Researcher: An arginine on a strand stands out beside the largely hydrophobic site on this target, a ligand-binding SRPBCC domain-containing protein from Prosthecobacter.

The target sequence is MHLREFRQSQVLPIPLEQAWAFFSNPANLNDITPPDMRFQTLGGDVSPVHPGQLIWYRLQLAPFIYRTWVTEIKHVVPGSYFLDEQRFGPYKLWHHRHSFRALSDTSTEMTDHVVYALPFWPFSEIVHALYVQPMHEKVFHYRQQELVKRFGS

The starting minibinder is SRLRIIIEILKVLIKITKKAIRYIKENSDEGDQEAEDMITMLYLLLVILKRMLKKTREELANQ

How do they meet?

Modeller: Every structure and binding outcome here is predicted, and none is measured. The binder lays its second helix across the site. Its Glu36 and Asp37 form salt bridges with that arginine, target Arg67. Further along, its Met41, Leu44, Leu45 and Ile48 meet a target helix bearing Phe123, Val127 and Tyr131.

Researcher: The first trial puts glutamine in place of binder Asp37 and glutamate in place of Arg51. Besides its salt bridge, Asp37 touches target Pro119 and Phe120, while Arg51 rests on Tyr131. What happens?

Modeller: Predicted binding is about unchanged, so the starting design remains the running best. Gln37 hydrogen-bonds to the backbone of target Gly89 and Tyr91, but both salt bridges to Arg67 go, and Glu51 finds no steady partner. Gains and losses may cancel.

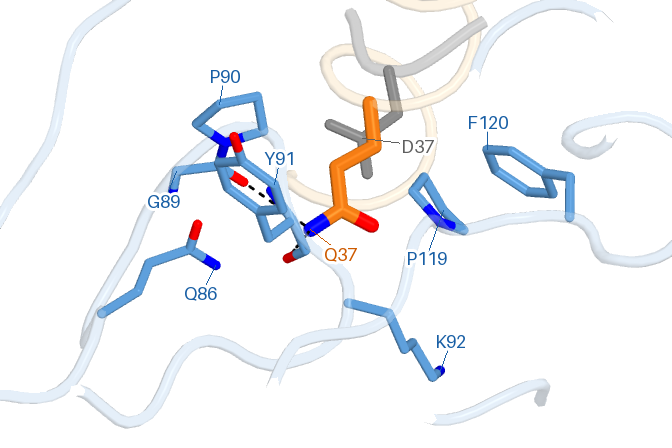
Glutamine in place of binder Asp37 near target Gly89, Tyr91 and Pro119, with the old side chain gray, the new one orange and target residues blue. Each close-up shows one of several predicted models, with close polar atoms joined by dashes; only those that persist from model to model count as bonds in the text.

Researcher: What about serine in place of Asp37, the partner of target Arg67, with glutamine in place of Leu44, which lies against target Val127 and Tyr131?

Modeller: That is a large predicted loss, with no reliable placement of the binder. Removing a salt bridge and making a hydrophobic contact polar could each contribute.

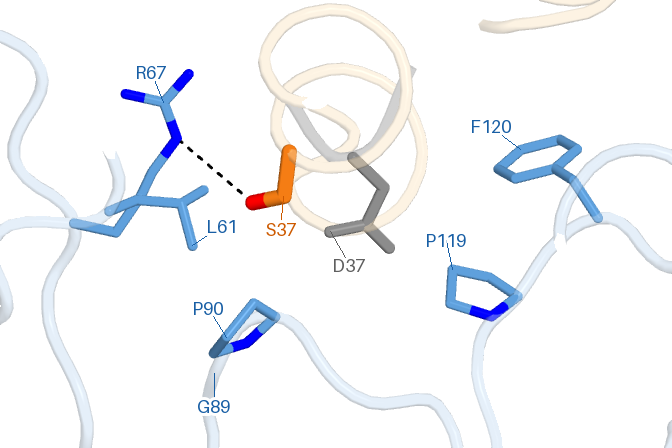
Serine in place of binder Asp37, with target Arg67, Pro119 and Phe120.

Researcher: Suppose glutamine in place of Asp37 comes with glutamate in place of Gln33, which touches target Phe88.

Modeller: Predicted binding is improved, and this becomes the running best. Glu33 keeps Phe88 and adds a hydrogen bond to the target's Gly89 backbone, while Gln37 bonds to the backbone of Gly89 and Tyr91. Binder Glu36 trades its salt bridge for contact with Phe88. Gripping this loop seems to outweigh the lost charge pairs, though neither replacement can take sole credit.

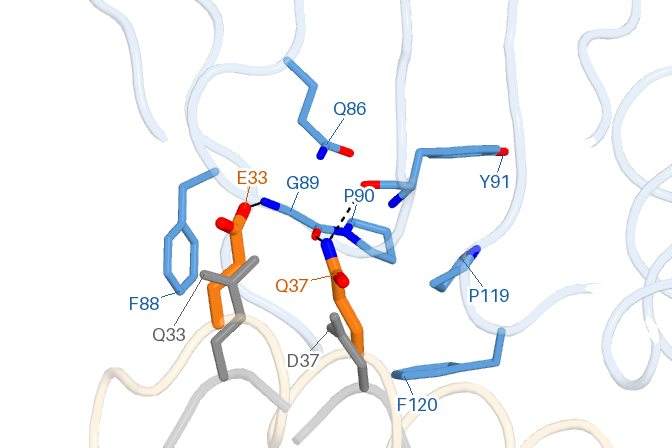
Glutamate in place of binder Gln33 and glutamine in place of Asp37, with target Phe88, Gly89 and Tyr91.

Researcher: On that design, binder Glu34 touches target Phe120. How does arginine fare in its place?

Modeller: It gives a better predicted binder and is carried forward. Arg34 still lies against Phe120, but also sits near the like charge of target Lys92, so the contacts do not readily explain the gain. Arginine may suit the aromatic ring better than glutamate does.

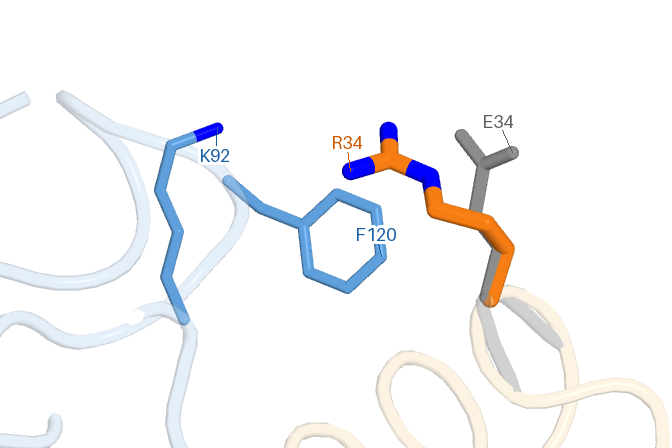
Arginine in place of binder Glu34, with target Lys92 and Phe120.

Researcher: Next is tyrosine in place of Glu36, now on target Phe88, and tryptophan in place of Leu44, on target Val127 and Tyr131.

Modeller: Predicted binding holds about level, and the running best stays. Tyr36 hydrogen-bonds with target Arg67 and Thr68 through backbone atoms, and Trp44 extends to Leu61, Pro90, Leu118 and Val132. Meanwhile, binder Thr40 stops packing against Arg67, and Met41 leaves Phe120. The larger rings may gain contact at their neighbours' expense.

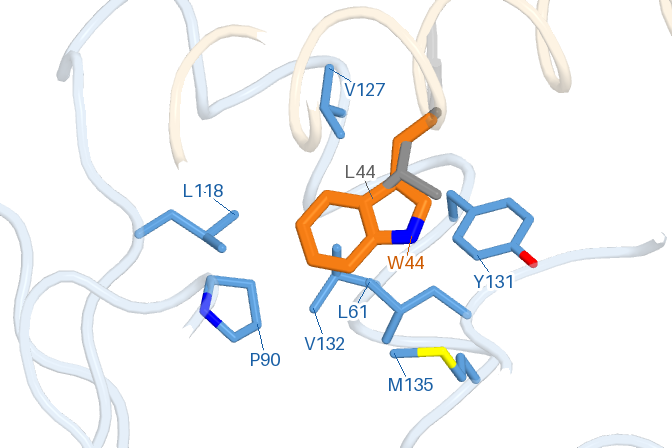
Tryptophan in place of binder Leu44, with target Leu61, Val127, Tyr131 and Val132.

Researcher: And isoleucine in place of Arg34, by target Phe120 and Lys92, with tyrosine in place of Arg51, on target Tyr131?

Modeller: Predicted binding is sharply reduced. Ile34 still touches Phe120, but Tyr51 has no lasting target contact. Position 51 also loses its contact in the first trial, with no net cost, so giving up Arg34 may matter here, although the pair cannot be separated.

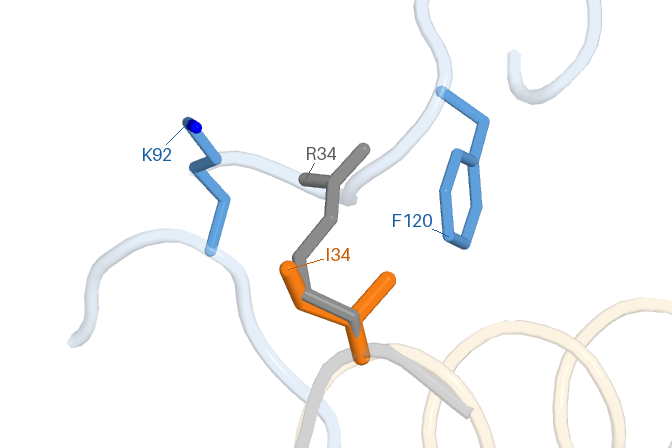
Isoleucine in place of binder Arg34, with target Lys92 and Phe120.

Researcher: Take valine in place of Gln37, which bonds to the target's Gly89 and Tyr91 backbone, and phenylalanine in place of Met38, which touches target Phe120.

Modeller: The result is a far poorer predicted binder, without a dependable pose. Valine cannot make glutamine's side-chain hydrogen bonds, and a rigid ring at 38 might also crowd Phe120.

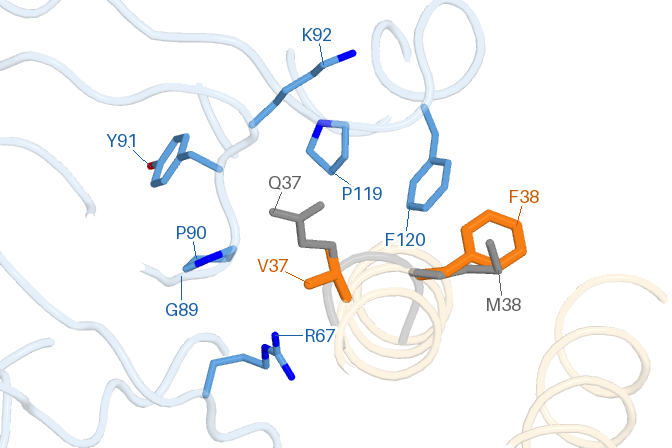
Valine in place of binder Gln37 and phenylalanine in place of Met38, with target Gly89, Tyr91 and Phe120.

Researcher: What if proline goes in place of that same Gln37, with glutamate in place of Arg51, the neighbour of target Tyr131?

Modeller: The pair is predicted to weaken binding greatly. Pro37 touches target Tyr91, Lys92 and Pro119 but makes no hydrogen bonds to the loop. Binder Glu33 loses its bond too, Arg34 leaves Phe120, and Glu51 has no stable contact. Glu36 regains its salt bridge, apparently to little effect. Proline probably also strains the helix.

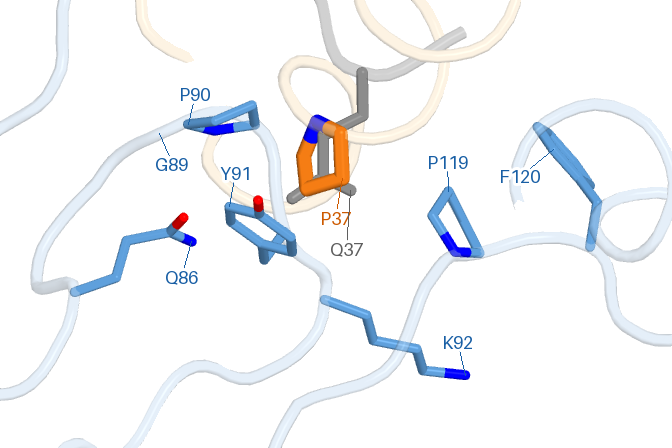
Proline in place of binder Gln37, with target Tyr91, Lys92 and Pro119.

Researcher: Binder Lys15, in the first helix, has no steady contact with the target. What does arginine do in its place?

Modeller: Predicted binding is essentially unchanged, and the replacement is not kept. Arg15 also stays clear of the target, as might be expected of a similar side chain away from the interface.

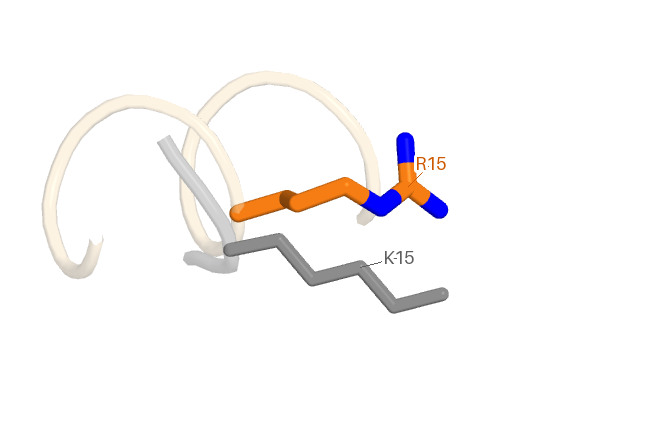
Arginine in place of binder Lys15, with no target residue close enough to draw.

Researcher: Binder Met41 nestles among target Pro119, Phe120, Phe123, Ser124 and Val127. How about phenylalanine in its place?

Modeller: That is a predicted loss. Phe41 keeps most of those neighbours but misses Pro119, and binder Glu36 shifts from Phe88 back to Arg67. A flexible methionine probably follows this surface better than a flat ring.

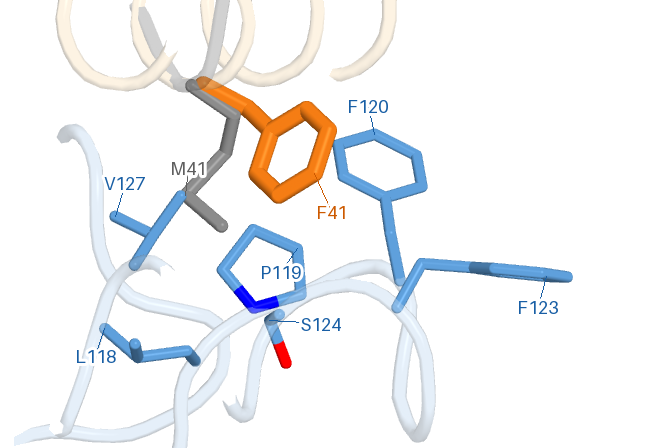
Phenylalanine in place of binder Met41, with target Pro119, Phe120, Phe123 and Val127.

Researcher: Consider glutamate alone in place of Leu44, against target Val127 and Tyr131.

Modeller: Predicted binding is drastically reduced, and no convincing arrangement emerges. The likely cause is a charge pressed into a hydrophobic patch, where it would shed water without finding a compensating partner.

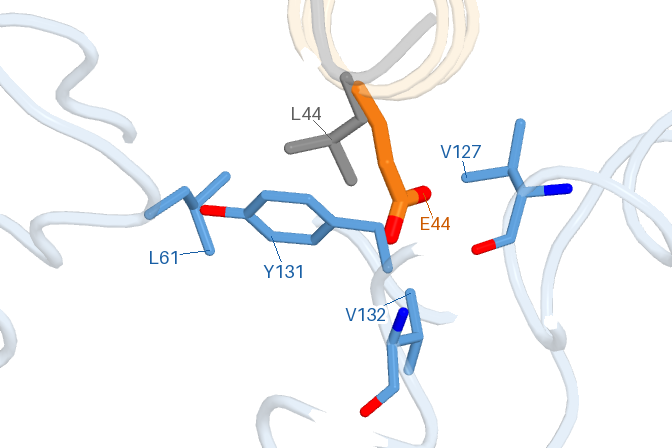
Glutamate in place of binder Leu44, laid onto the earlier design's pose, with target Leu61, Val127 and Tyr131.

Researcher: Now isoleucine in place of Gln37, at the target's Gly89 loop, and phenylalanine in place of Tyr43, which touches target Ile65 and Arg67?

Modeller: This is a much poorer predicted binder whose position is uncertain. Both replacements remove polar groups. The result fits a need for hydrogen bonding at 37, as with valine and proline, but each of those trials includes another change.

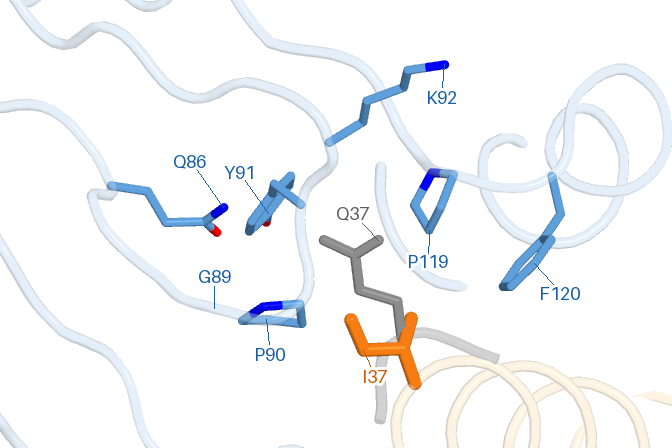
Isoleucine in place of binder Gln37, with target Gly89, Pro90 and Tyr91.

Researcher: Another trial has tryptophan in place of Arg34, beside target Phe120 and Lys92, and arginine in place of Leu45, on target Phe123.

Modeller: A large predicted loss follows, with no trustworthy pose to inspect. Arg45 would bring charge to a hydrophobic contact, and Trp34 might fit poorly by the loop. Either could be responsible.

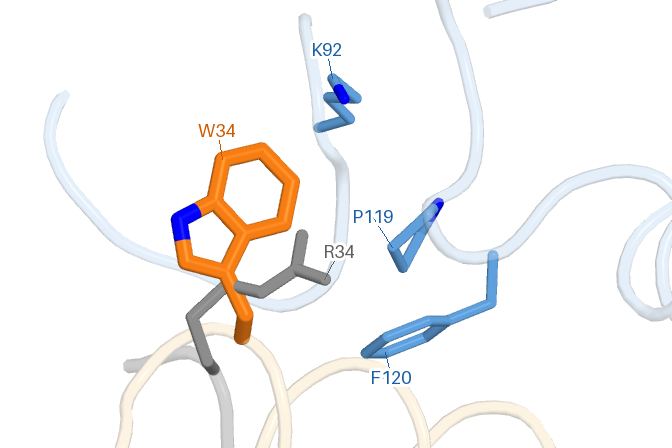
Tryptophan in place of binder Arg34, with target Lys92, Pro119 and Phe120.

Researcher: What does phenylalanine do in place of Leu44, on target Val127 and Tyr131?

Modeller: It is predicted to weaken binding. Phe44 additionally reaches target Leu61 and Val132, yet binder Ile48 loses Val127. The ring may disturb nearby packing. Since tryptophan here comes out level when paired with Tyr36, size alone is an unlikely explanation.

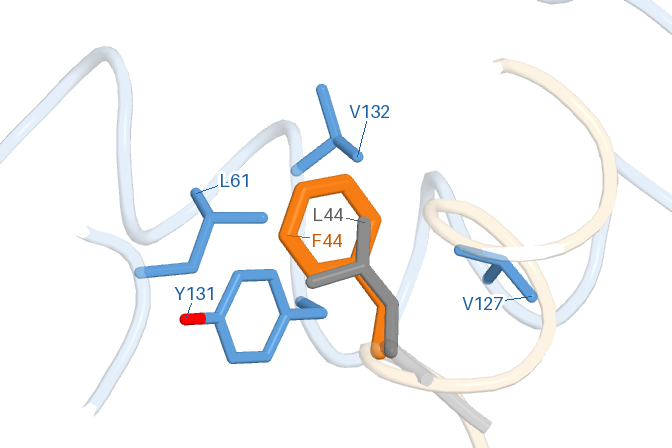
Phenylalanine in place of binder Leu44, with target Leu61, Val127, Tyr131 and Val132.

Researcher: Suppose tyrosine goes in place of both Arg34, on target Phe120, and Val47, on target Tyr131.

Modeller: Predicted binding is reduced. Tyr34 keeps Phe120, and Tyr47 adds target Ala62 and Pro63. However, binder Ile48 slips off Val127 and Arg51 off Tyr131. The bulk at 47 may nudge the helix away, and losing Arg34 may also count.

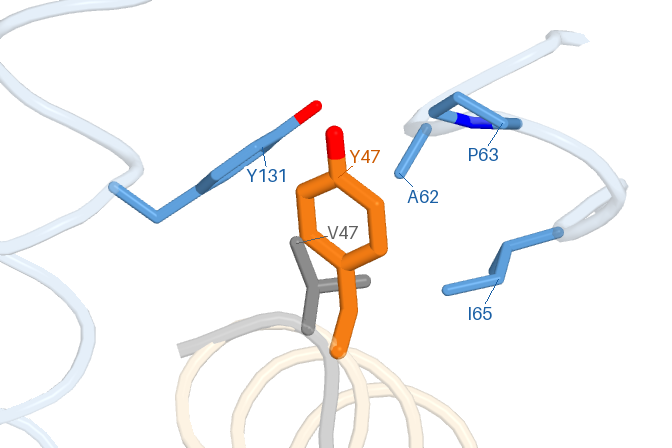
Tyrosine in place of binder Val47, with target Ala62, Pro63 and Tyr131.

Researcher: Binder Ile48 meets target Val127, Leu130 and Tyr131. What about leucine in its place?

Modeller: The predicted loss is large, although the two are isomers. Leu48 retains Leu130 and Tyr131 but not Val127. The position of the branch presumably matters to the fit, though that missing contact hardly explains so much.

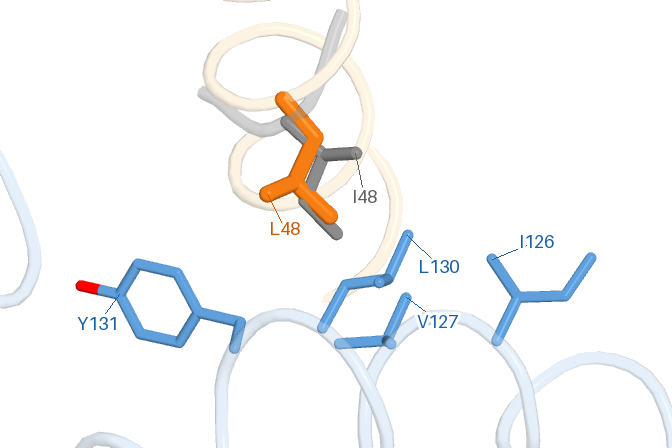
Leucine in place of binder Ile48, with target Val127, Leu130 and Tyr131.

Researcher: Then there is serine in place of Gly31, a loop residue that just grazes target Phe88, with threonine in place of Met41, which spans target Pro119 to Val127.

Modeller: Together they make a far poorer predicted binder. Ser31 holds no steady contact. Thr41 hydrogen-bonds to the Pro119 backbone but no longer reaches Ser124 or Val127, and binder Arg34 and Gln37 lose Phe120. Threonine is probably too short for the space, though replacing a loop glycine may carry its own cost.

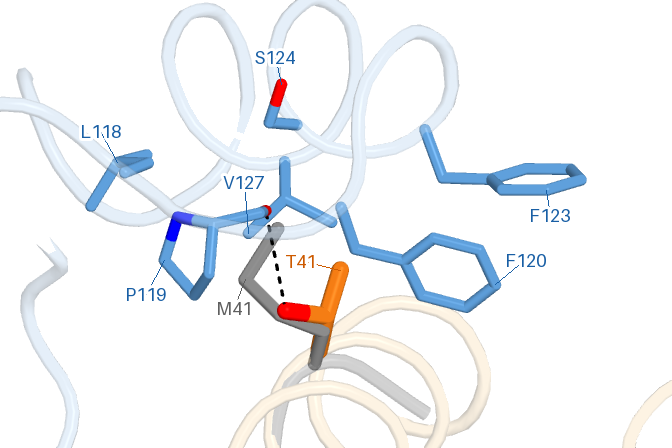
Threonine in place of binder Met41, with target Pro119, Phe123, Ser124 and Val127.

Researcher: How about valine in place of Ile39, which only brushes target Arg67, and phenylalanine in place of Leu45, on target Phe123?

Modeller: These are predicted to strengthen binding, and both join the running best. Phe45 touches Ile126 as well as Phe123, binder Leu42 gains Phe123, and Met41 reaches Leu118, although Ile48 lets go of Val127. Val39 remains marginal. Fuller hydrophobic packing around Phe123 is a plausible reason, but Phe45 is not tested alone.

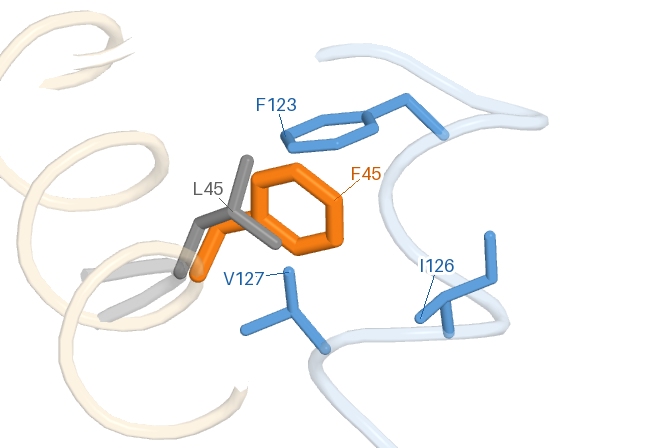
Phenylalanine in place of binder Leu45, with target Phe123, Ile126 and Val127.

Researcher: On that design, what of isoleucine in place of Glu36, on target Phe88, and tyrosine in place of Arg51, on target Tyr131?

Modeller: Predicted binding is greatly reduced, and the binder has no well-defined placement. Tyr51 appears in an earlier large loss too, which casts suspicion on it, but both trials include a second replacement.

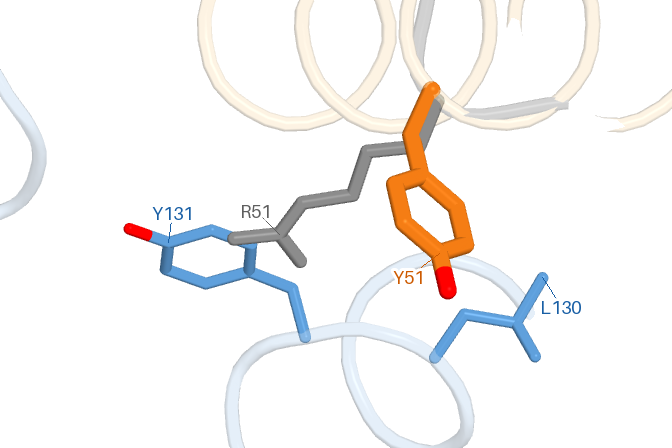
Tyrosine in place of binder Arg51, laid onto the earlier design's pose, with target Leu130 and Tyr131.

Researcher: Which design is best overall?

Modeller: The one carrying Glu33, Arg34, Gln37, Val39 and Phe45. It is a far better predicted binder than the start, with a confidently modelled interface.

Its sequence is SRLRIIIEILKVLIKITKKAIRYIKENSDEGDERAEQMVTMLYLFLVILKRMLKKTREELANQ

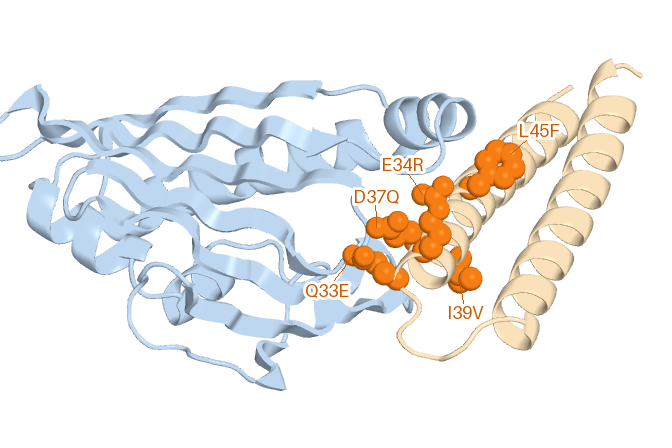
The whole final complex, with the target pale blue, the binder pale orange and the side chains that differ from the start as orange spheres.

Researcher: What does this target want from a binder?

Modeller: The predictions favor a helix that is polar where it meets the target's loops and hydrophobic where it meets the target's helix. At the polar end, binder Glu33 and Gln37 hydrogen-bond to the backbone around target Gly89 and Tyr91, Arg34 lies against Phe120, and Thr40 bonds to Arg67. Salt bridges to Arg67 appear dispensable.

Along the hydrophobic stretch, they favor a long, flexible methionine at binder position 41, leucine at 44, isoleucine at 48 and probably phenylalanine at 45, covering target Phe123, Ile126, Val127, Leu130 and Tyr131. They argue against charge at 44, phenylalanine at 41 or 44, and leucine at 48. Paired replacements also suggest avoiding nonpolar residues at 37, a short side chain at 41, charge at 45 and tyrosine at 51. Extra bulk appears useful only where the neighbouring side chains can keep their fit.